The target is a 2'-5' RNA ligase from Bacillota, possibly a single domain of it.

Target sequence: MKETFLCVMAQYDQDTEERLAEIQRSMVEAGLIGRQSKHLKHHITLGIFDVSQEEVLLDRIDGITRDFVPFEIRLGSLGLFRTDVLFISPVANPDLHRMHDALHQGIDEDANWVPHSTMLIDEKGAILLGVERLAQTFQSFTARIESIGFYQFKPTRFILEKPLKQTI

Starting binder sequence: MEFIFSEKLKEFLKGIDVEEIEEIIEVKSEDGNFFLLVIDKDGKVYAAWVTLEELKEIIREMED

Modelled complex:
Amino acid sequence: MKETFLCVMAQYDQDTEERLAEIQRSMVEAGLIGRQSKHLKHHITLGIFDVSQEEVLLDRIDGITRDFVPFEIRLGSLGLFRTDVLFISPVANPDLHRMHDALHQGIDEDANWVPHSTMLIDEKGAILLGVERLAQTFQSFTARIESIGFYQFKPTRFILEKPLKQTI
Amino acid sequence: MEFIFSEKLKEFLKGIDVEEIEEIIEVKSEDGNFFLLVIDKDGKVYAAWVTLEELKEIIREMED
């Protein structure tokens, strides 16, 4: 399970989403389907929170979407959480880390946050095949963060999606 | 290759227990070698250039 939790995520612009979807489609064509959610857009999880924090997080997301304009990040490497999760990770980015910190102000935070976009969740054998495939074909590229997504999981409930501040 | 490290770094990585590895962060190079960055459960960081086959062997040795 176990417990229901809240998830706040940085979400990409359409061009980035299409690029990541194409990478994932290439893996599916090789039989690497995986257990990761097929109903969410690609994203970087900013934090996972107890359900009691929903109202605090709504206020913080409102503040973040007023304070941040869309920004670029470099999706620069492949990574693994043990042998369970194959992901793409950004080069260190001050805006992304500032956003993460703003969300966690006054909340006990995970000191070893590794920003990432999940490509495959599976058993070790499939992860090995995914690494082999992506390690040979992945090239770093510039991505763009444009919105915040907010969800509950177990059970899944969409809470909101909110664009970052538009400057005109 | 200015980014290829010596055999000394590869031997350093041979000394770690693969079951102590919490995270692997990889940067692909154009020469078919990978910059492997490994973080152990204590938060120590280890780095070396490895081939794809060496990376696969490390993953095979890991539990999970």
């Amino acid at each position: 399970m176990k417990e229901t939790f809240l998830c706040v995520m940085a979400q990409y612009d359409q061009d980035t989403e299409e690029r990541l979807a194409e990478i994932q489609r290439s893996m599916v064509e090789a039989g690497l389907i995986g257990r990761q959610s097929k109903h969410l857009k690609h994203h970087i999880t900013l934090g996972i929170f107890d359900v009691s924090q929903e109202e605090v997080l709504l206020d913080r997301i409102d503040g973040i979407t007023r304070d941040f304009v869309p920004f670029e990040i470099r999706l620069g490497s492949l990574g693994l959480f043990r042998t369970d999760v194959l992901f793409i990770s950004p080069v260190a980015n001050p805006d992304l880390h500032r956003m993460h910190d703003a969300l966690h102000q006054g909340i006990d935070e995970d000191a070893n946050w590794v920003p990432h976009s999940t490509m495959l969740i599976d058993e070790k054998g499939a992860i090995l095949l995914g690494v082999e495939r992506l390690a040979q074909t992945f090239q770093s590229f510039t991505a763009r963060i444009e919105s915040i997504g907010f969800y509950q999981f177990k059970p899944t409930r969409f809470i909101l999606e909110k664009p970052l501040k538009q400057t005109i | 290759m200015e980014f290829i490290f010596s055999e000394k770094l590869k031997e350093f990585l041979k000394g770690i227990d693969v079951e102590e590895i919490e995270e692997i962060i990889e940067v692909k190079s154009e020469d078919g070698n990978f910059f492997l960055l490994v973080i152990d459960k204590d938060g120590k960081v280890y780095a070396a250039w490895v081939t794809l086959e060496e990376l696969k062997e490390i993953i095979r040795e890991m539990e999970d």

Every structure and binding outcome described here is a computed prediction, not a measurement.

Q: Is the binder predicted to bind worse after E23L, in its first strand, than the starting design does?

A: No, it is predicted to bind far better. The starting design has no reliable placement on the target. With leucine, position 23 forms a backbone-to-backbone hydrogen bond with target L78 and packs against target L78 and A135. A charged glutamate is costly to bury, so a nonpolar side chain probably lets the strand settle here and pair with the target's strand. This design becomes the template, the one on which further mutations are made.

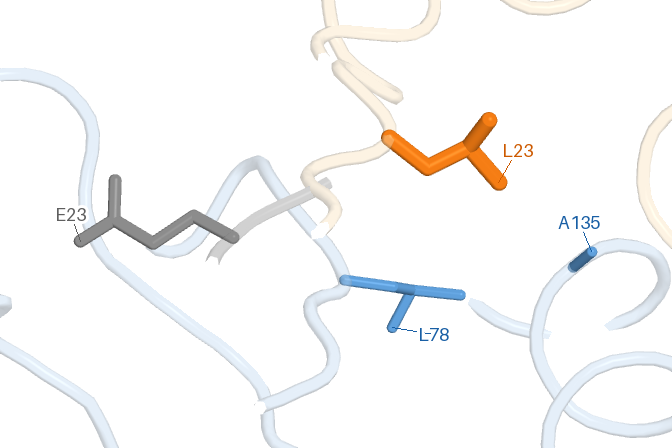
E23L beside target L78 and A135, with the old binder laid onto the new pose, the old side chain in gray, the new one in orange and target residues in blue. Throughout, dashed lines are the polar contacts of just the one model drawn; the text goes by what most predictions agree on, which may be fewer bonds.

Q: Does L23V make the binder less effective in the predictions?

A: Yes, less effective. Leucine holds the binder against target L78 and A135, whereas valine packs on target F81 and V114 in a shifted pose. Binder E19 loses its bonds to target R82, while binder E22 and I24 now pair with the backbones of target R82 and L80. The strand appears to slide along its partner, which suggests that being nonpolar is not enough and leucine's longer reach matters. The template keeps L23.

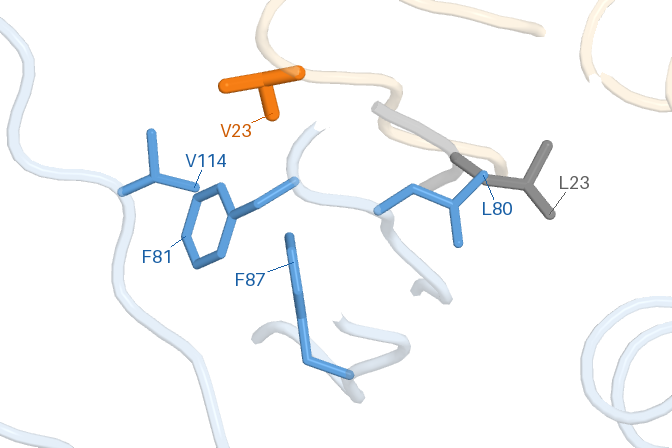
L23V with target L80, F81, F87 and V114, the old binder laid onto the new pose.

Q: Is the I21S variant, also changed in the first strand, predicted to be the better binder?

A: No, it is predicted to be far worse. Isoleucine pairs its backbone with target L80 and packs against that leucine's side chain. Serine only grazes target R82, the pose shifts, and binder residues 17 to 19 lose bonds to R82. Binder L23 takes over the contacts with L80, but a small polar side chain at 21 seems unable to hold the original alignment. I21 stays.

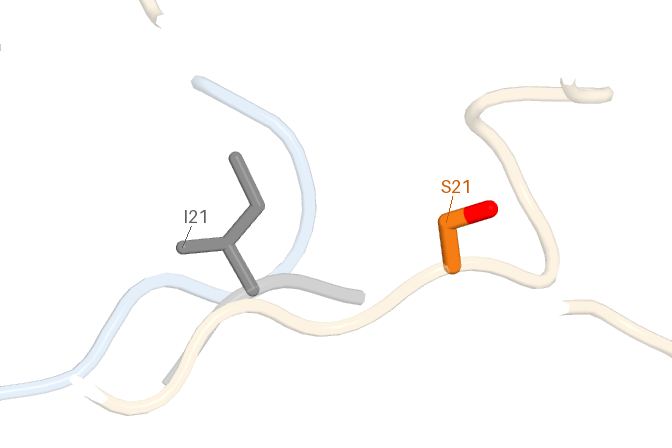
I21S, with the old binder laid onto the new pose and no target residue near enough to draw.

Q: Is the E20D/F34Y variant likely to gain or lose affinity for the target?

A: It is predicted to lose affinity. In the first strand, E20 rests on target F81 and V114, while the shorter aspartate makes no lasting contact. In the second strand, tyrosine keeps phenylalanine's packing on target A135 and adds a hydrogen bond to its backbone. The pose shifts, and binder residues 17 to 19 again lose bonds to target R82. Lost reach at 20 is a plausible cause, but this design cannot separate the mutations. Neither is kept.

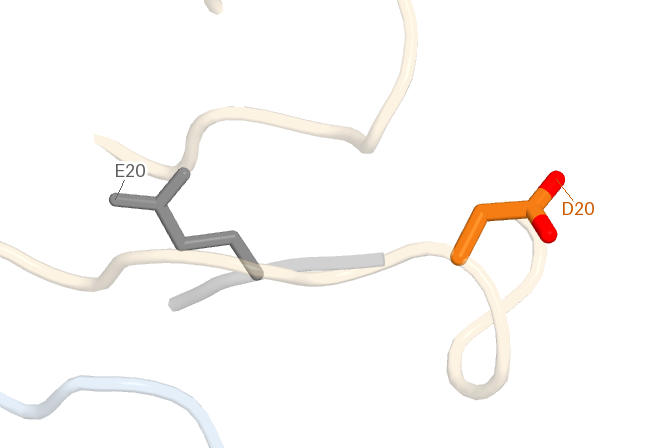
E20D, with the old binder laid onto the new pose and no target residue close enough to show.

Q: Is the predicted binding worse after L52P, in the binder's second helix, than it is for the template?

A: Yes, far worse. Leucine lies against E132 and Q136 on a target helix, and with proline the binder has no dependable pose. Proline lacks a backbone amide hydrogen and restricts the chain's geometry, so it may disturb the binder's helix as well as remove leucine's packing. The template is unchanged.

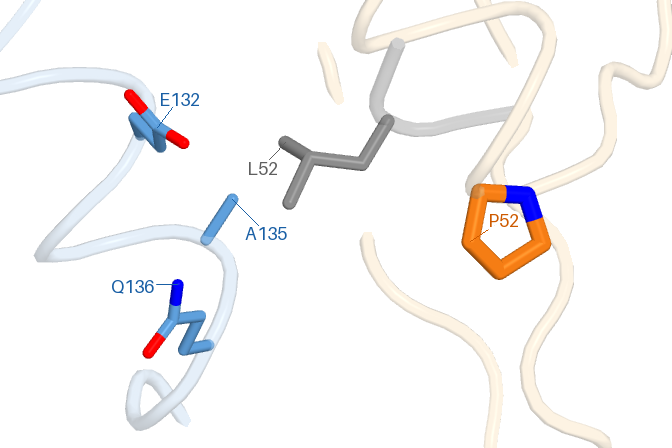
L52P with target E132, A135 and Q136.

Q: Does I24Q/I59H leave the binder less effective in the model?

A: Yes, much less effective. I24, in the loop after the first strand, only brushes target G76 and S77. I59, in the second helix, packs into a nonpolar patch of target L80, L128 and V131. With both replaced, the binder cannot be placed with confidence. A polar histidine on that patch is the likelier problem, though the glutamine may contribute. Both isoleucines remain.

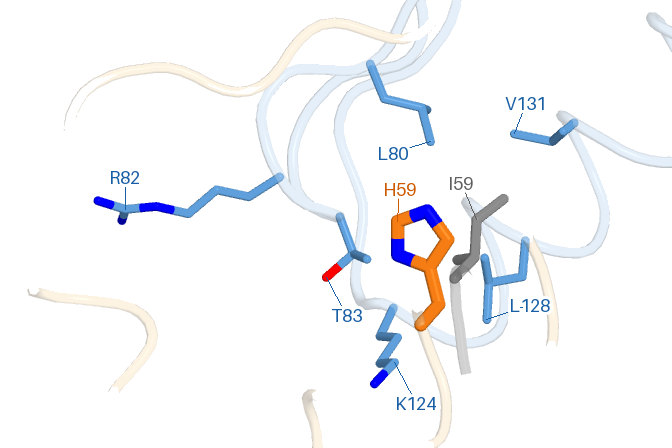
I59H with target L80, R82, T83, K124, L128 and V131.

Q: Is the E19V variant, changed in the first strand, predicted to bind better than the template?

A: Yes, it is predicted to bind better. Glutamate makes both a backbone hydrogen bond and a salt bridge with target R82. Valine keeps the backbone bond and packs against the arginine instead, while binder D64 loses its packing on target K124. Valine's branched side chain favors strand geometry, which may be worth more than an exposed salt bridge. E19V joins E23L in the template.

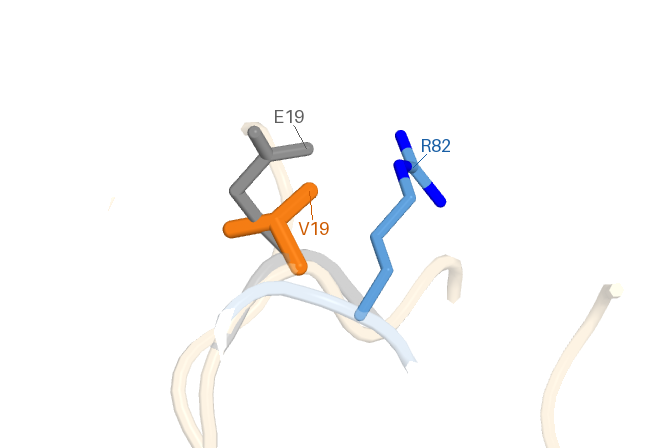
E19V beside target R82.

Q: Should V18W/I59W be expected to gain or lose affinity?

A: It is expected to lose a great deal. At loop position 18, tryptophan retains valine's backbone hydrogen bond to target R82 and adds packing on target R82 and T83. At 59, it touches the same target L80, L128 and V131 as isoleucine. Elsewhere, binder E26 gains contacts with target G76 and V91, but binder I21 stops packing on target L80 and binder E22 leaves target S77. The bulky rings may pry the strand from its seat, although neither can be blamed alone. The template takes neither.

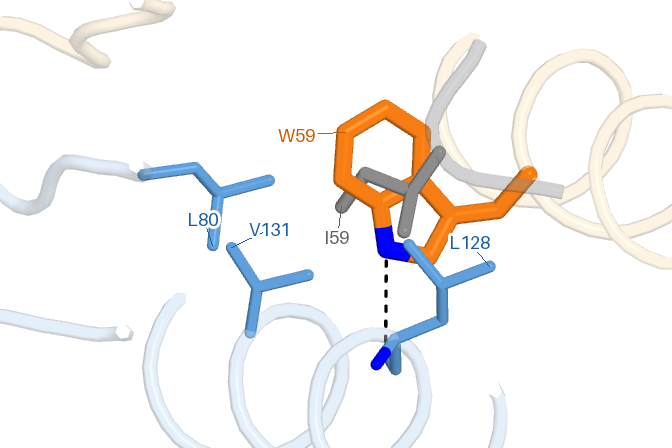
I59W with target L80, L128 and V131, the old binder laid onto the new pose.

Q: Is the binder modelled as a worse one after E20R/I25P?

A: No, it is modelled as a better one. Arginine keeps glutamate's packing on target F81 and V114 and also reaches target F87, as suits a long side chain lying across aromatic rings. At loop position 25, proline gives up isoleucine's backbone hydrogen bond to target G76, but packs on target A135 as well as L78 and F138.

Nearby, binder I24 settles on target S77 and binder E26 bonds to the backbone of target S140, while binder E22 loses S77 and binder L23 loses its packing on L78. Proline may set the loop in a useful shape, but the credit belongs to the pair. Both mutations enter the template.

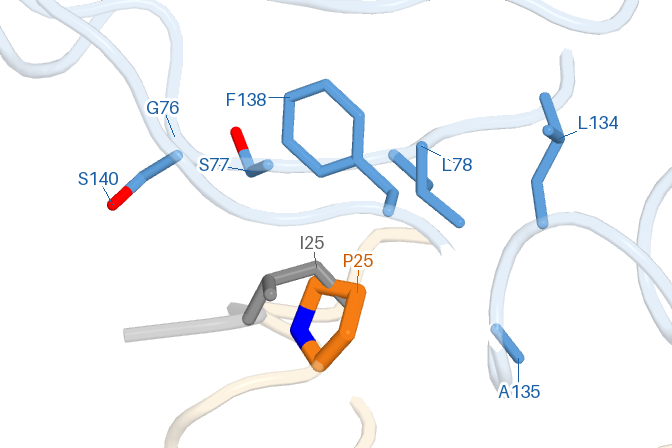
I25P with target G76, S77, L78, L134, A135, F138 and S140.

Q: Does D17E, in the loop before the first strand, reduce the binder's predicted effectiveness?

A: No, it is predicted to be about equally effective. Aspartate and glutamate both form a salt bridge with target R82. The loop and the flexible arginine can presumably absorb the extra length. The template keeps D17.

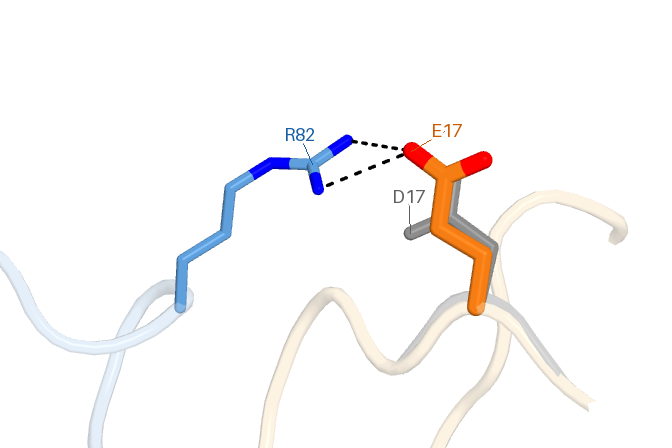
D17E beside target R82.

Q: Is the D42N variant predicted to be the better binder?

A: No, it is predicted to be comparable. Neither side chain at this loop position makes steady contact with the target, so removing the charge probably matters little. Binder E22 picks up packing on target F87, with no evident benefit. The mutation is not carried forward.

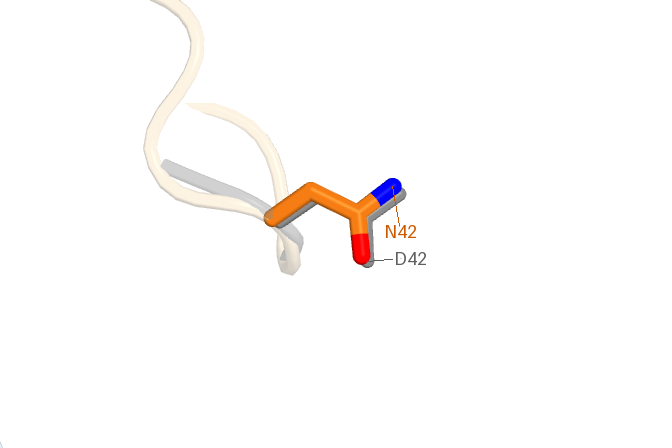
D42N, with no target residue close enough to draw.

Q: Is R60E/D64N likely to gain or lose affinity?

A: Likely neither; predicted affinity holds. In the second helix, glutamate preserves arginine's backbone hydrogen bond to target K124 and its packing on target L128. At the binder's C-terminus, D64 has a hydrogen bond to target T83 and a salt bridge with K124, whereas asparagine merely skims target R82, T83 and D84. A close approach of like charges, binder E53 and target E132, also disappears. Either these changes are minor or they offset each other. The template stays.

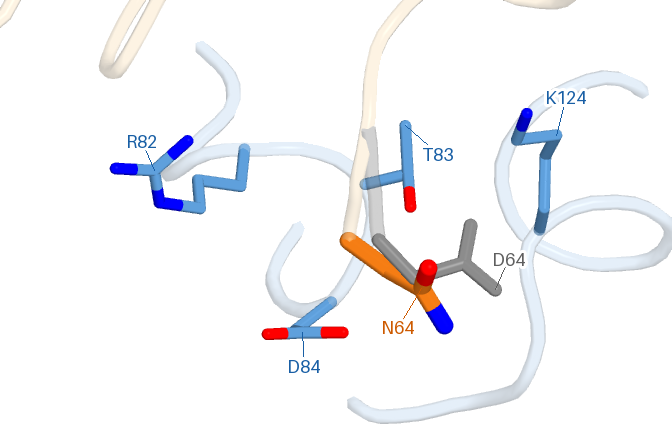
D64N with target R82, T83, D84 and K124.

Q: Is predicted binding worse with D42N/D64N than with the template?

A: No, it is about the same. Binder position 42 still has no steady contact, and N64 again trades the bonds to target T83 and K124 for glancing contacts. Since D42N alone changes little, those terminal bonds appear to be dispensable. Neither mutation is adopted.

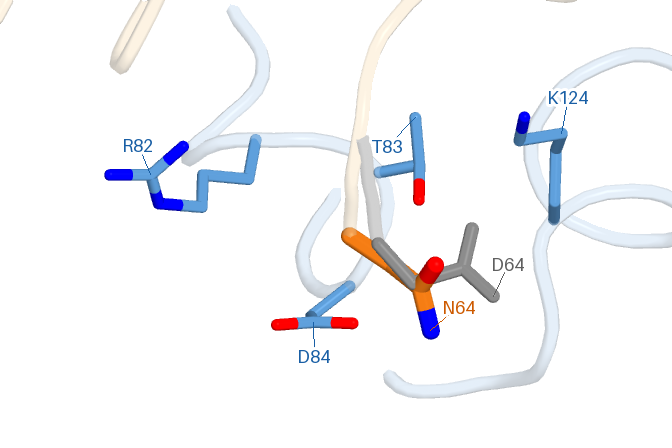
D64N shown among target R82, T83, D84 and K124.

Q: Does D64N by itself make the binder less effective in the predictions?

A: No, it comes out about equally effective. Asparagine loses aspartate's hydrogen bond and salt bridge and only lightly touches target T83 and K124. With no other mutation to compensate, this supports the idea that polar contacts at a chain end, often mobile and exposed to water, add little. D64 remains.

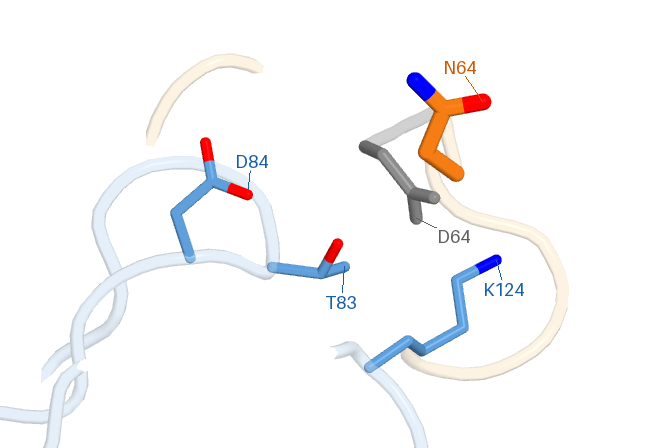
D64N with target T83, D84 and K124.

Q: Is the K56L variant, changed in the second helix, predicted to bind better?

A: No, it is predicted to bind comparably. Lysine packs on target L128 and E132 and forms a salt bridge with E132. Leucine loses the bridge, keeps the packing and adds target V131. Binder L23 also regains packing on target L78, and binder E53 is no longer close to E132. At this border between nonpolar and charged surface, packing seems a fair trade for charge pairing. The template keeps K56.

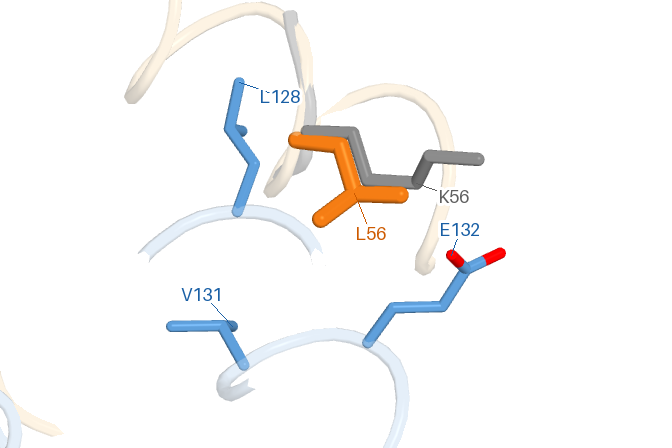
K56L with target L128, V131 and E132.

Q: Is E22Q, in the first strand, likely to raise or lower affinity?

A: Likely neither; the modelled affinity is about unchanged. Glutamate makes only faint contacts with the target's sheet. Glutamine forms hydrogen bonds to target S77 and S89 and packs on target F87. These new contacts do not account for the flat result, unless they merely replace bonds to water. E22 stays.

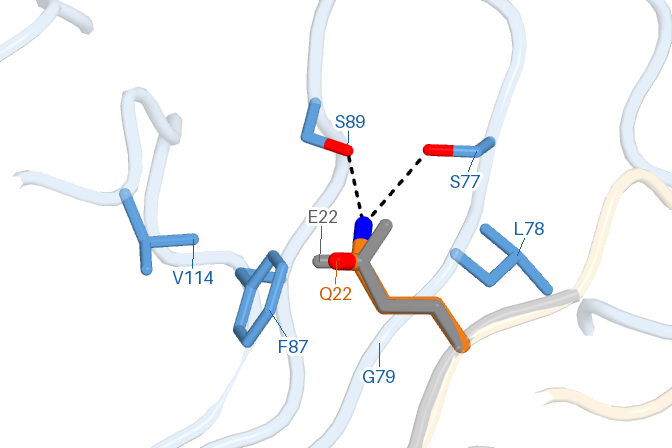
E22Q with target S77, L78, G79, F87, S89 and V114.

Q: Is the binder predicted to be worse after R60E alone?

A: No, it is predicted to bind about the same. Both residues bond through their backbone to target K124 and pack on target L128. As with K56L, binder L23 regains packing on target L78 and binder E53 draws away from target E132. Position 60 seems to contribute through its backbone and the nonpolar stem of its side chain, whichever charge it carries. R60 is retained.

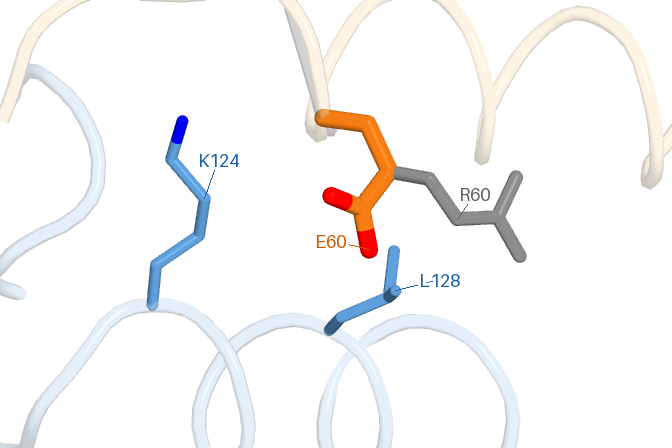
R60E with target K124 and L128.

Q: Does I21N render the binder less effective in the model?

A: Yes, far less effective. Isoleucine's backbone pairing and packing with target L80 both vanish, asparagine finds no stable contact, and the binder adopts a different pose. Together with I21S, this suggests that position 21 needs a nonpolar, strand-favoring side chain to anchor it on L80. The template keeps I21.

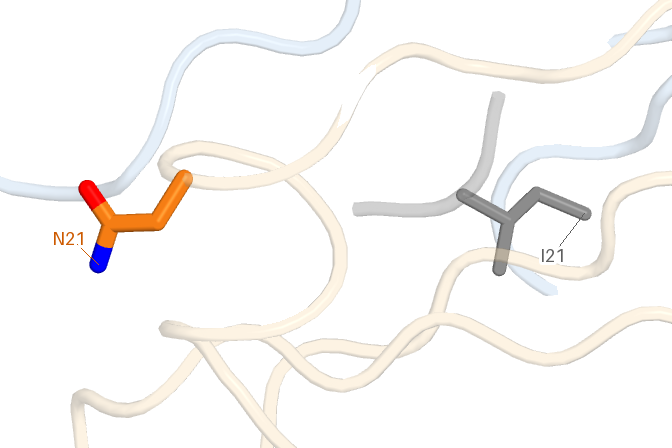
I21N, with the old binder laid onto the new pose and no target residue within drawing range.

Q: Is the F34Y/L52Q variant predicted to be the better binder?

A: No, it is predicted to be comparable. Tyrosine packs on target A135 as phenylalanine does. Glutamine drops leucine's packing on target E132 but keeps that on target Q136 and adds a hydrogen bond to it. Binder L55 loses its packing on target V131, and binder E53 is no longer near E132. Tolerance of this pair hints that the earlier losses owed more to proline itself at 52, and to E20D rather than F34Y. The template is unchanged.

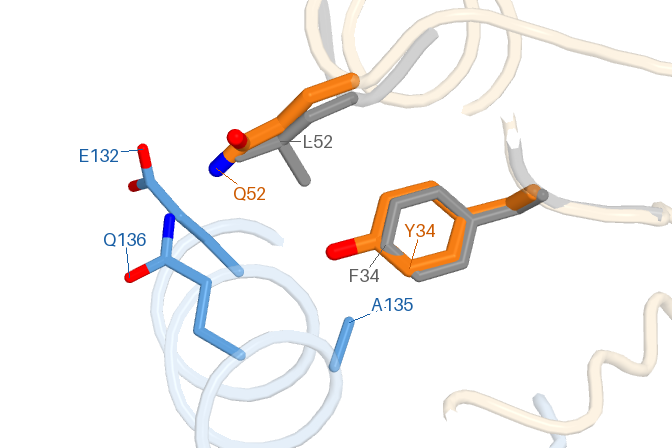
L52Q and F34Y with target E132, A135 and Q136.

The best design overall is E19V/E20R/E23L/I25P, which has a confidently modelled interface and is predicted to bind far better than the starting design.

Final binder sequence: MEFIFSEKLKEFLKGIDVVRIELIPEVKSEDGNFFLLVIDKDGKVYAAWVTLEELKEIIREMED

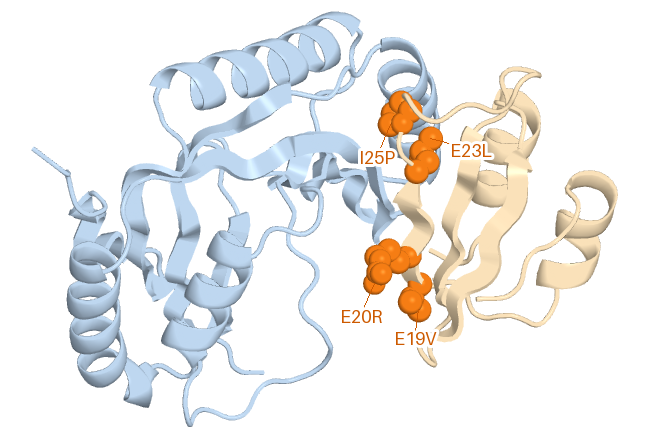
The whole final complex, with the target in pale blue, the binder in pale orange and the side chains that differ from the start as orange spheres.

The predictions favor a binder that pairs a strand with the target's strand around L78 to R82 and lays a helix against target K124 to Q136. Binder positions 19, 21 and 23 supply the backbone pairing and do best with nonpolar side chains: valine against target R82, isoleucine against target L80 and leucine beside target L78. A long arginine at 20 over target F81, F87 and V114 is favored together with a loop proline at 25 against target L78, A135 and F138. On the helix, the favored design keeps a medium-sized nonpolar residue, I59, on target L80, L128 and V131.

The surrounding positions are more forgiving. Either acid serves at binder position 17, changes of charge at 22, 42, 56, 60 and 64 make little predicted difference, and tyrosine at 34 is tolerated together with glutamine at 52.

The predictions disfavor small polar residues at 21, glutamate or valine at 23, and proline at 52. They also caution against aspartate at 20 and histidine or tryptophan at 59, though each of these appears only alongside another mutation. Overall, they reward nonpolar fit that holds the strand in register more than added hydrogen bonds or salt bridges around it.